A minibinder for a staphylococcal Mga helix-turn-helix protein

The target was an Mga helix-turn-helix domain-containing protein from Staphylococcus, possibly a single domain of it.

Target sequence: MLIDKLEDYSIQIAELNRRKIRRQIEHLLKNVNLPSPLQHEFYKSQKAYILRVHIQKQALPYLLSFLSFHRITIYQVIRTKFENELFAIDQLAHIERRFDFYIDGLTDPFIKDKVIEVLHQGTKLQMKYTLRKNVLSLTSTLEDVGAILSLLSRHHIDIYQAYAPSQPQAHITRIS

Starting binder sequence: NLEKKLKKMSIEELFKLYRRFRRAMYKAARELRKAKKAAAKNPSPDLEKKIKKLEKMIKKLEKILDMIKDVIFEKMS

Folding the sequences together gives this model.
Amino acid sequence: MLIDKLEDYSIQIAELNRRKIRRQIEHLLKNVNLPSPLQHEFYKSQKAYILRVHIQKQALPYLLSFLSFHRITIYQVIRTKFENELFAIDQLAHIERRFDFYIDGLTDPFIKDKVIEVLHQGTKLQMKYTLRKNVLSLTSTLEDVGAILSLLSRHHIDIYQAYAPSQPQAHITRIS
Amino acid sequence: NLEKKLKKMSIEELFKLYRRFRRAMYKAARELRKAKKAAAKNPSPDLEKKIKKLEKMIKKLEKILDMIKDVIFEKMS
């Protein structure tokens, strides 16, 4: 039963500045069958084009998987109220950065072990990572975030945020 | 036939069923972790049997989850 309230999520998508891509997403979102109400809008924030969706949290991972299935490349996903933490502009999608993945249930040792196992199998590379509460931090590129989201989803792991913070400790500049 | 039943369910019913089965899989996984810890301390044939049963249950639940998700994606289109 989907009884939770709706939340706003900001999704950075590759080439969203192109009208063709926006029209493709518009068509997909108008026709999608979800057990949650869905509202969306496109806008530009901090020189990045953003898809904002108004959706129940439980439905968000399925929407992300649906978009990826239709070849929409997702760069980042964050709750809109934290959008100012979004890695602002980087047209070089292949550059490695520290990404934070917010994973439902990651404090459970089984889910934690499953996530690590899946990433090692799926990437075939040793991955430097850190874990804190429900947050997995690892080095990735914008290009690879969508693949990581898809990989974890195939193993029934719900992700509700994935983004590269603009600064690890942005408060330093704000203090002065 | 489970697949046939799933295809007749609404998308809302499928999401609820998916979450129910995933919760069952997590519960079985926690029991498996407990059993493996106990077996590491005091190995026994009973614990090994329990571990194998739980591993089979988890694999079955994962297959059911895969099937439910396939139907969900079919209906989302």
């Amino acid at each position: 039963m989907l009884i939770d309230k709706l939340e706003d999520y900001s999704i950075q998508i590759a080439e969203l500045n192109r009208r063709k891509i926006r029209r493709q997403i518009e068509h997909l979102l108008k026709n999608v069958n979800l057990p949650s109400p869905l509202q969306h809008e496109f806008y530009k924030s901090q020189k990045a084009y953003i898809l904002r969706v108004h959706i129940q949290k439980q439905a968000l991972p399925y929407l992300l998987s649906f978009l990826s299935f239709h070849r929409i490349t997702i760069y980042q996903v964050i709750r809109t109220k934290f959008e100012n933490e979004l890695f602002a502009i980087d047209q070089l999608a292949h550059i490695e950065r520290r990404f934070d993945f917010y994973i439902d249930g990651l404090t459970d040792p089984f889910i934690k072990d499953k996530v690590i196992e899946v990433l090692h199998q799926g990437t075939k590379l040793q991955m430097k990572y850190t874990l804190r509460k429900n947050v997995l931090s690892l080095t990735s590129t914008l290009e690879d975030v969508g693949a990581i989201l898809s990989l974890l989803s195939r193993h029934h792991i719900d992700i509700y945020q994935a983004y590269a913070p603009s600064q690890p400790q942005a408060h330093i500049t704000r203090i002065s | 036939n489970l697949e046939k039943k799933l295809k007749k369910m609404s998308i809302e019913e499928l999401f609820k069923l998916y979450r129910r089965f995933r919760r069952a899989m997590y519960k079985a996984a926690r029991e498996l972790r407990k059993a493996k810890k106990a077996a590491a301390k005091n190995p026994s044939p009973d614990l090994e049997k329990k571990i194998k049963k739980l591993e089979k249950m988890i694999k079955k639940l994962e297959k059911i989850l895969d099937m439910i998700k396939d139907v969900i994606f079919e209906k989302m289109s």

Every structure and outcome here was computed by a prediction model, and none was measured in an assay.

The first candidate carried F15M and Y26N, both in the binder's second helix, and the model judged it more likely to bind than the starting design. Flexible M15 kept the phenylalanine's packing against target P35 and Y62 and also reached Q58. N26 lay against target D108, giving up the tyrosine's contacts with F110, I111 and H156. Binder R22 gained a salt bridge to target D104, while binder Y18 lost its contacts. Neither mutation could be credited alone, and both were carried forward.

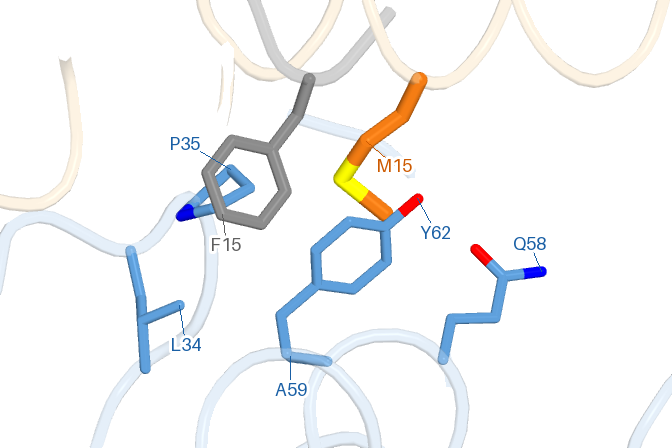
F15M beside target P35, Q58 and Y62, with the old side chain gray, the new one orange and target residues blue. Throughout, dashed lines are the polar contacts of just the one model drawn; the text counts only contacts that most of the models share.

With M15L and R22S, the next candidate was far less likely to bind, by the model, than the best design so far. It could not be placed reliably on the target. Serine lacks the charge and reach with which R22 had paired with target D104 and D108, and branched leucine may have fitted less well than methionine.

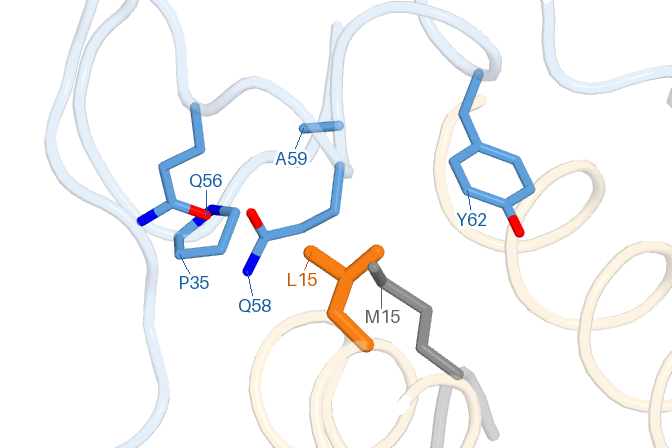
M15L near target P35, Q58 and Y62.

Combining R22K with D66A and M76F, both in the third helix, made binding much less likely in the prediction. K22 kept the bridge to target D104 but lost D108 and I111, and A66 gave up the aspartate's bridge to target K114. F76 retained the methionine's hydrophobic neighbors and added target L63, yet binder I11 and M15 left target P35. The larger ring may have disturbed that end of the interface.

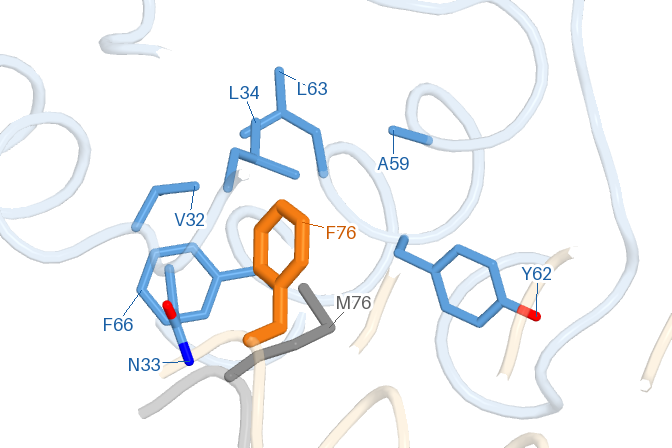
M76F among target V32, L34, Y62, L63 and F66.

A candidate with M25V, D66Q and K69M came out less likely to bind in the model. V25 still rested on target F110, but Q66 lost the salt bridge to K114. M69 preserved the lysine's packing on target Y62 and H156 without its bridge to D158 or its hydrogen bond to the H156 backbone. This suggested that the charges mattered here as well as the packing.

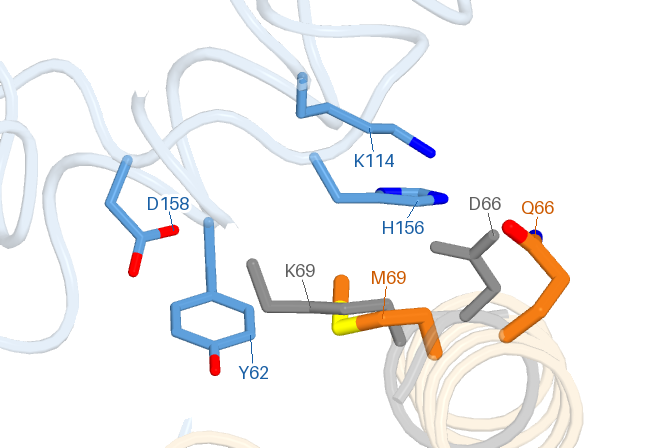
K69M and D66Q with target Y62, K114, H156 and D158.

The model rated E12F, R19K and R22E together as far less likely to bind. F12 lost the glutamate's hydrogen bond to the backbone of target M1 and only grazed P35. K19, where arginine had brushed target Q58, formed a salt bridge to D104. E22 lost the arginine's bridges to target D104 and D108, and placing an acid near these aspartates was probably unfavorable.

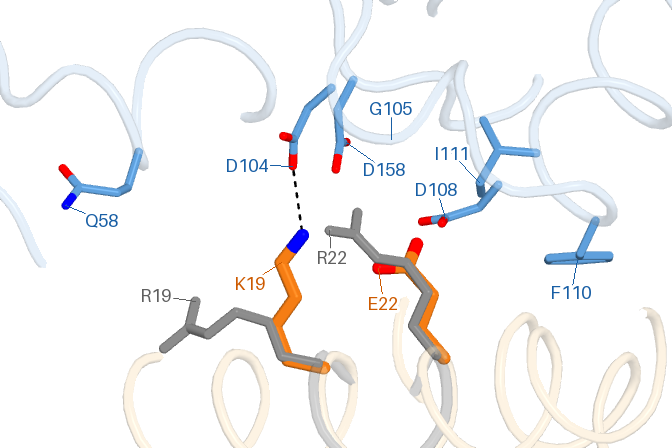
R22E and R19K near target Q58, D104, D108 and I111.

M15S with M25Q also left the binder much less likely to bind, according to the model. Short S15 kept target P35 but lost Q58 and Y62, while Q25 only skimmed the target F110 ring on which methionine had packed. Both mutations put polar groups against largely nonpolar surfaces, plausibly at the expense of hydrophobic burial.

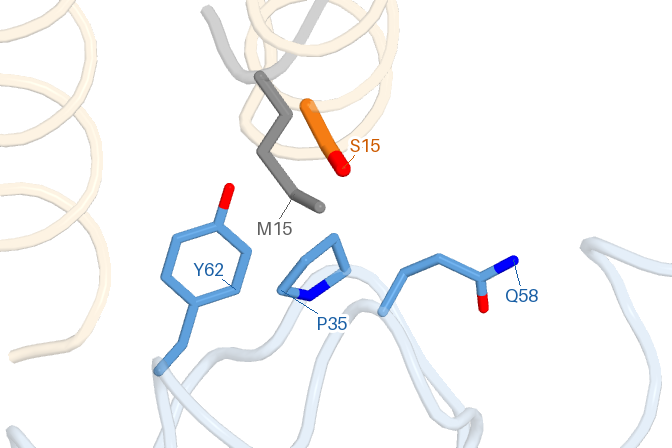
M15S beside target P35, Q58 and Y62.

For D70N and I72Y, in the third helix, the predicted likelihood of binding fell sharply, and no dependable binding arrangement emerged. D70 had hydrogen-bonded to target H156, and I72 had packed against target Y62. A bulky tyrosine may have crowded that site, but there were no reliable new contacts to show it.

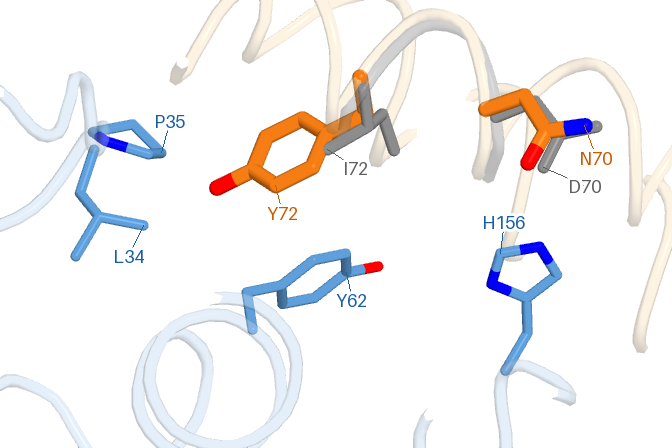
I72Y and D70N near target Y62 and H156, with the variant laid onto the earlier design's pose.

Pairing R19Y with M76F gave a candidate that the model found far less likely to bind. Y19 gained a hydrogen bond to target D104. F76 stayed against target L34, Y62 and F66 but lost V32 and the backbone hydrogen bond to N33. A rigid ring may suit this pocket less than methionine, although the mutation was never tried alone.

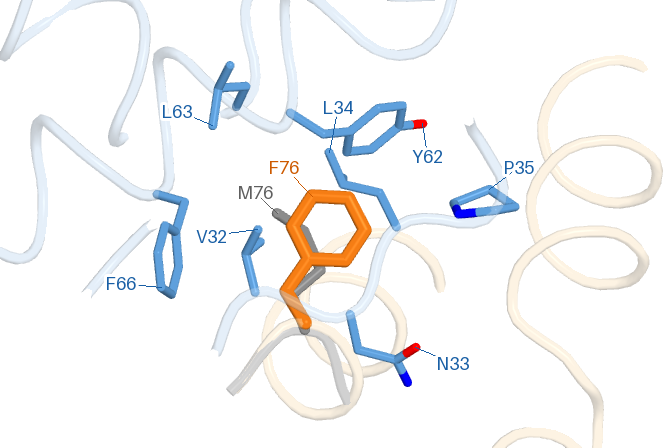
M76F with target V32, N33, L34, Y62 and F66.

A29G and K75P made the binder far less likely to bind in the model, and its pose shifted. G29 came lightly against target F110, where alanine had made no lasting contact. P75 lost the lysine's backbone hydrogen bond to target N33. Proline has no amide hydrogen and distorts helices, which could explain the loss.

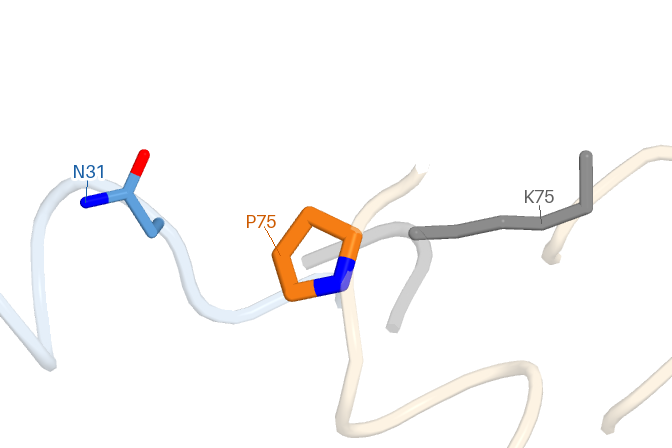
K75P near target N31, with the old binder laid onto the new pose.

When A29G was instead paired with I11V, the candidate was more likely to bind, by the model. V11, in the second helix, touched target N33 and P35 more lightly than isoleucine had, and G29 again grazed F110. The pose shifted, bringing binder Y18 and R22 into hydrogen bonds with target H156. Since Y18 had made that bond in the preceding candidate too, the contacts did not fully explain the gain. The comparison did point to K75P as the earlier liability. I11V and A29G were both kept.

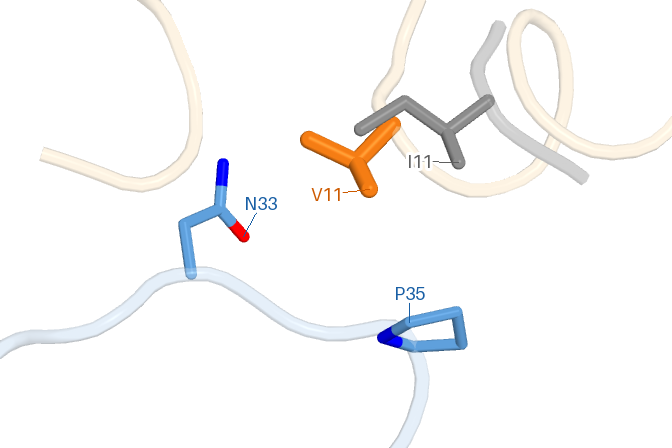
I11V beside target N33 and P35.

The combination of D66V, F73T and S77A was predicted to be much less likely to bind than this new best design so far. V66 lost the hydrogen bond that aspartate now made to target H156. T73 gave up the phenylalanine's packing on target S65, F66 and F69, while the light contacts of terminal residue 77 changed little. Binder Y18 and R22 also lost their hydrogen bonds to H156, suggesting a disturbance across both helices.

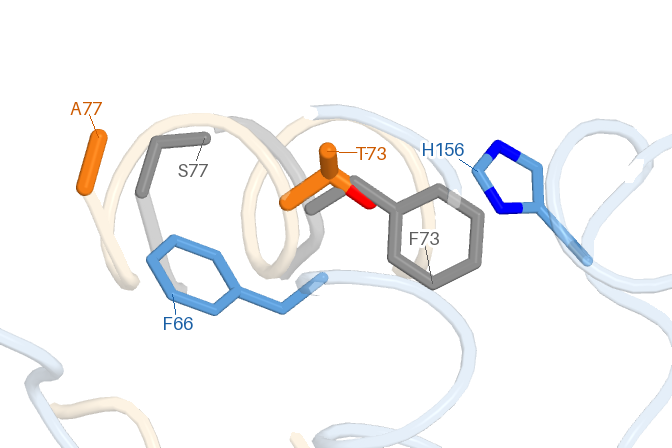
F73T and S77A near target F66 and H156, with the old binder laid onto the new pose.

E12R, M25R and R33V, all in the second helix, yielded a candidate more likely to bind in the model's estimate. R12 kept the packing on target P35 and added a hydrogen bond to its backbone. Where methionine had made only glancing contacts, R25 packed on target F110 and hydrogen-bonded to the backbones of H155 and H156. Arginine's long aliphatic stem and hydrogen-donating tip plausibly suited this mixed surface. V33 traded a salt bridge with target D113 for packing on F110, keeping P109. The three mutations were carried forward together, their separate effects unknown.

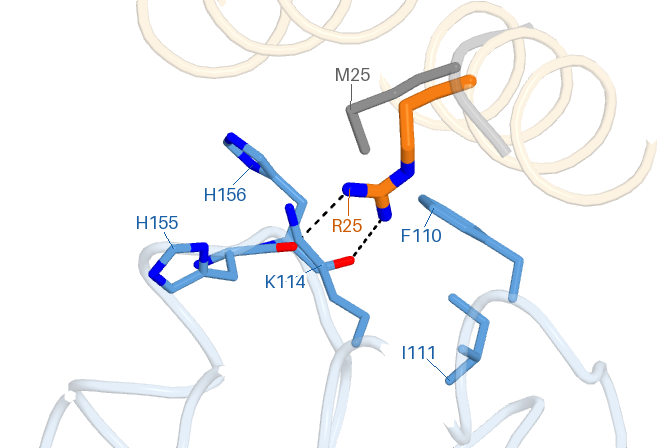
M25R with target F110, H155 and H156.

Adding R19K and I58V left the binder about as likely to bind as before, by the model. K19 lost only a faint contact with target Q58, and V58, in the third helix, packed on F110 as isoleucine had. Both conservative changes seemed tolerated, but neither was kept.

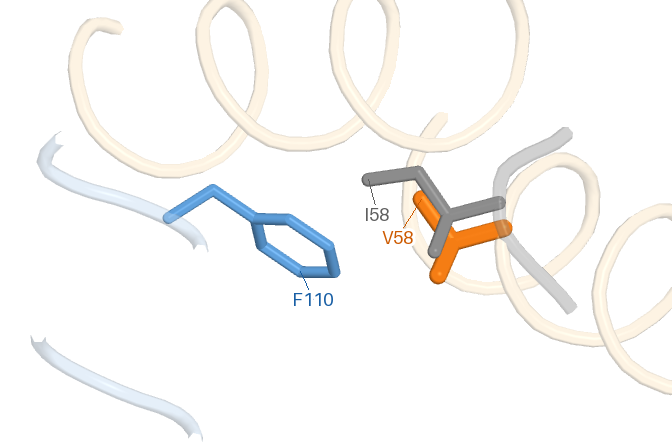
I58V beside target F110.

A candidate bearing N26Y, G29E and D66N was less likely to bind in the prediction. Y26 extended the asparagine's packing from target I111 to F110 and K114. E29 packed on F110 and bridged to K114, and N66 kept the hydrogen bond to H156. However, binder R25 lost F110 and its bond to the H156 backbone, so the larger side chains may have displaced a more useful neighbor.

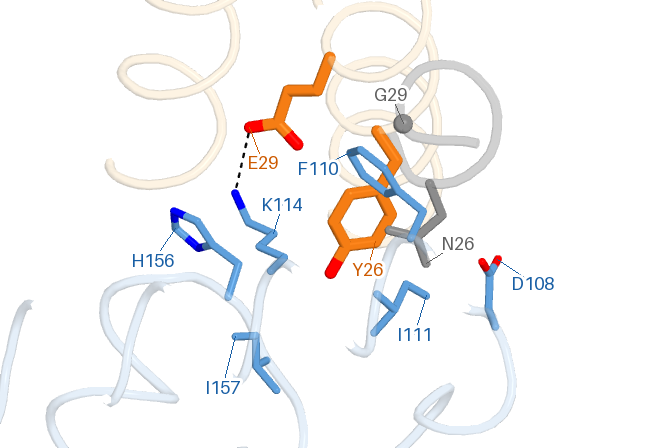
N26Y and G29E near target F110, I111, K114 and H156.

With R22Y and R30K, the model again found binding less likely than for the best design so far. Y22 made only loose contacts, losing the arginine's hydrogen bond to the target H156 backbone and its salt bridge to D158. K30 still lay against target D108 but no longer bridged to it. Binder R19 took up D158, apparently without making good these losses, and the mutations were dropped.

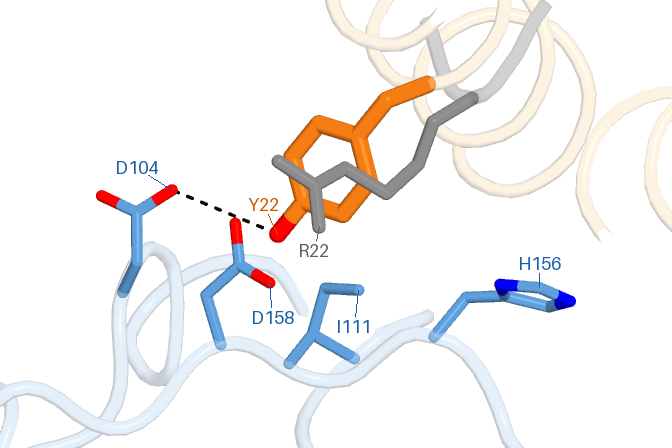
R22Y among target D104, I111, H156 and D158.

The best design overall carried I11V, E12R, F15M, M25R, Y26N, A29G and R33V. The model placed it confidently and judged it far more likely to bind than the starting design.

Final binder sequence: NLEKKLKKMSVRELMKLYRRFRRARNKAGRELVKAKKAAAKNPSPDLEKKIKKLEKMIKKLEKILDMIKDVIFEKMS

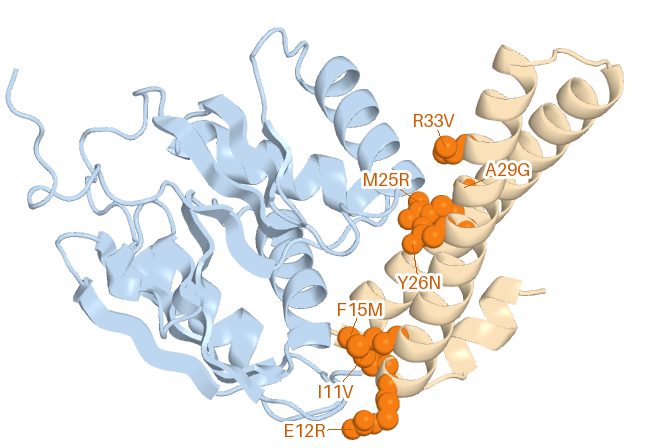
The whole final complex, with the target pale blue, the binder pale orange and side chains that differ from the start as orange spheres.

For this target, the predictions favored a binder covering two hydrophobic patches and the polar site between them, though every preference was inferred from combined mutations. Around target V32, L34, P35, Y62 and F66, they favored flexible methionines at binder positions 15 and 76, with V11, I72 and F73 alongside and a backbone able to hydrogen-bond to target N33. Around target P109, F110 and I111, they favored aliphatic side chains at binder positions 33 and 58 and small residues at 26 and 29, leaving room for R25.

Around target H156, the model preferred hydrogen-bonding side chains, supplied by binder Y18, R22, R25, D66 and K69. Complementary charges completed the interface, with binder R22 facing target D158, binder R30 facing target D108 and binder E62 facing target K114. Every candidate that replaced binder R22 or D66 was predicted to be less likely to bind. The predictions also argued against proline at binder position 75, aromatic rings at 72 or 76, and small polar residues at 15 or 73. New contacts offered little predicted benefit when they came at the cost of established ones.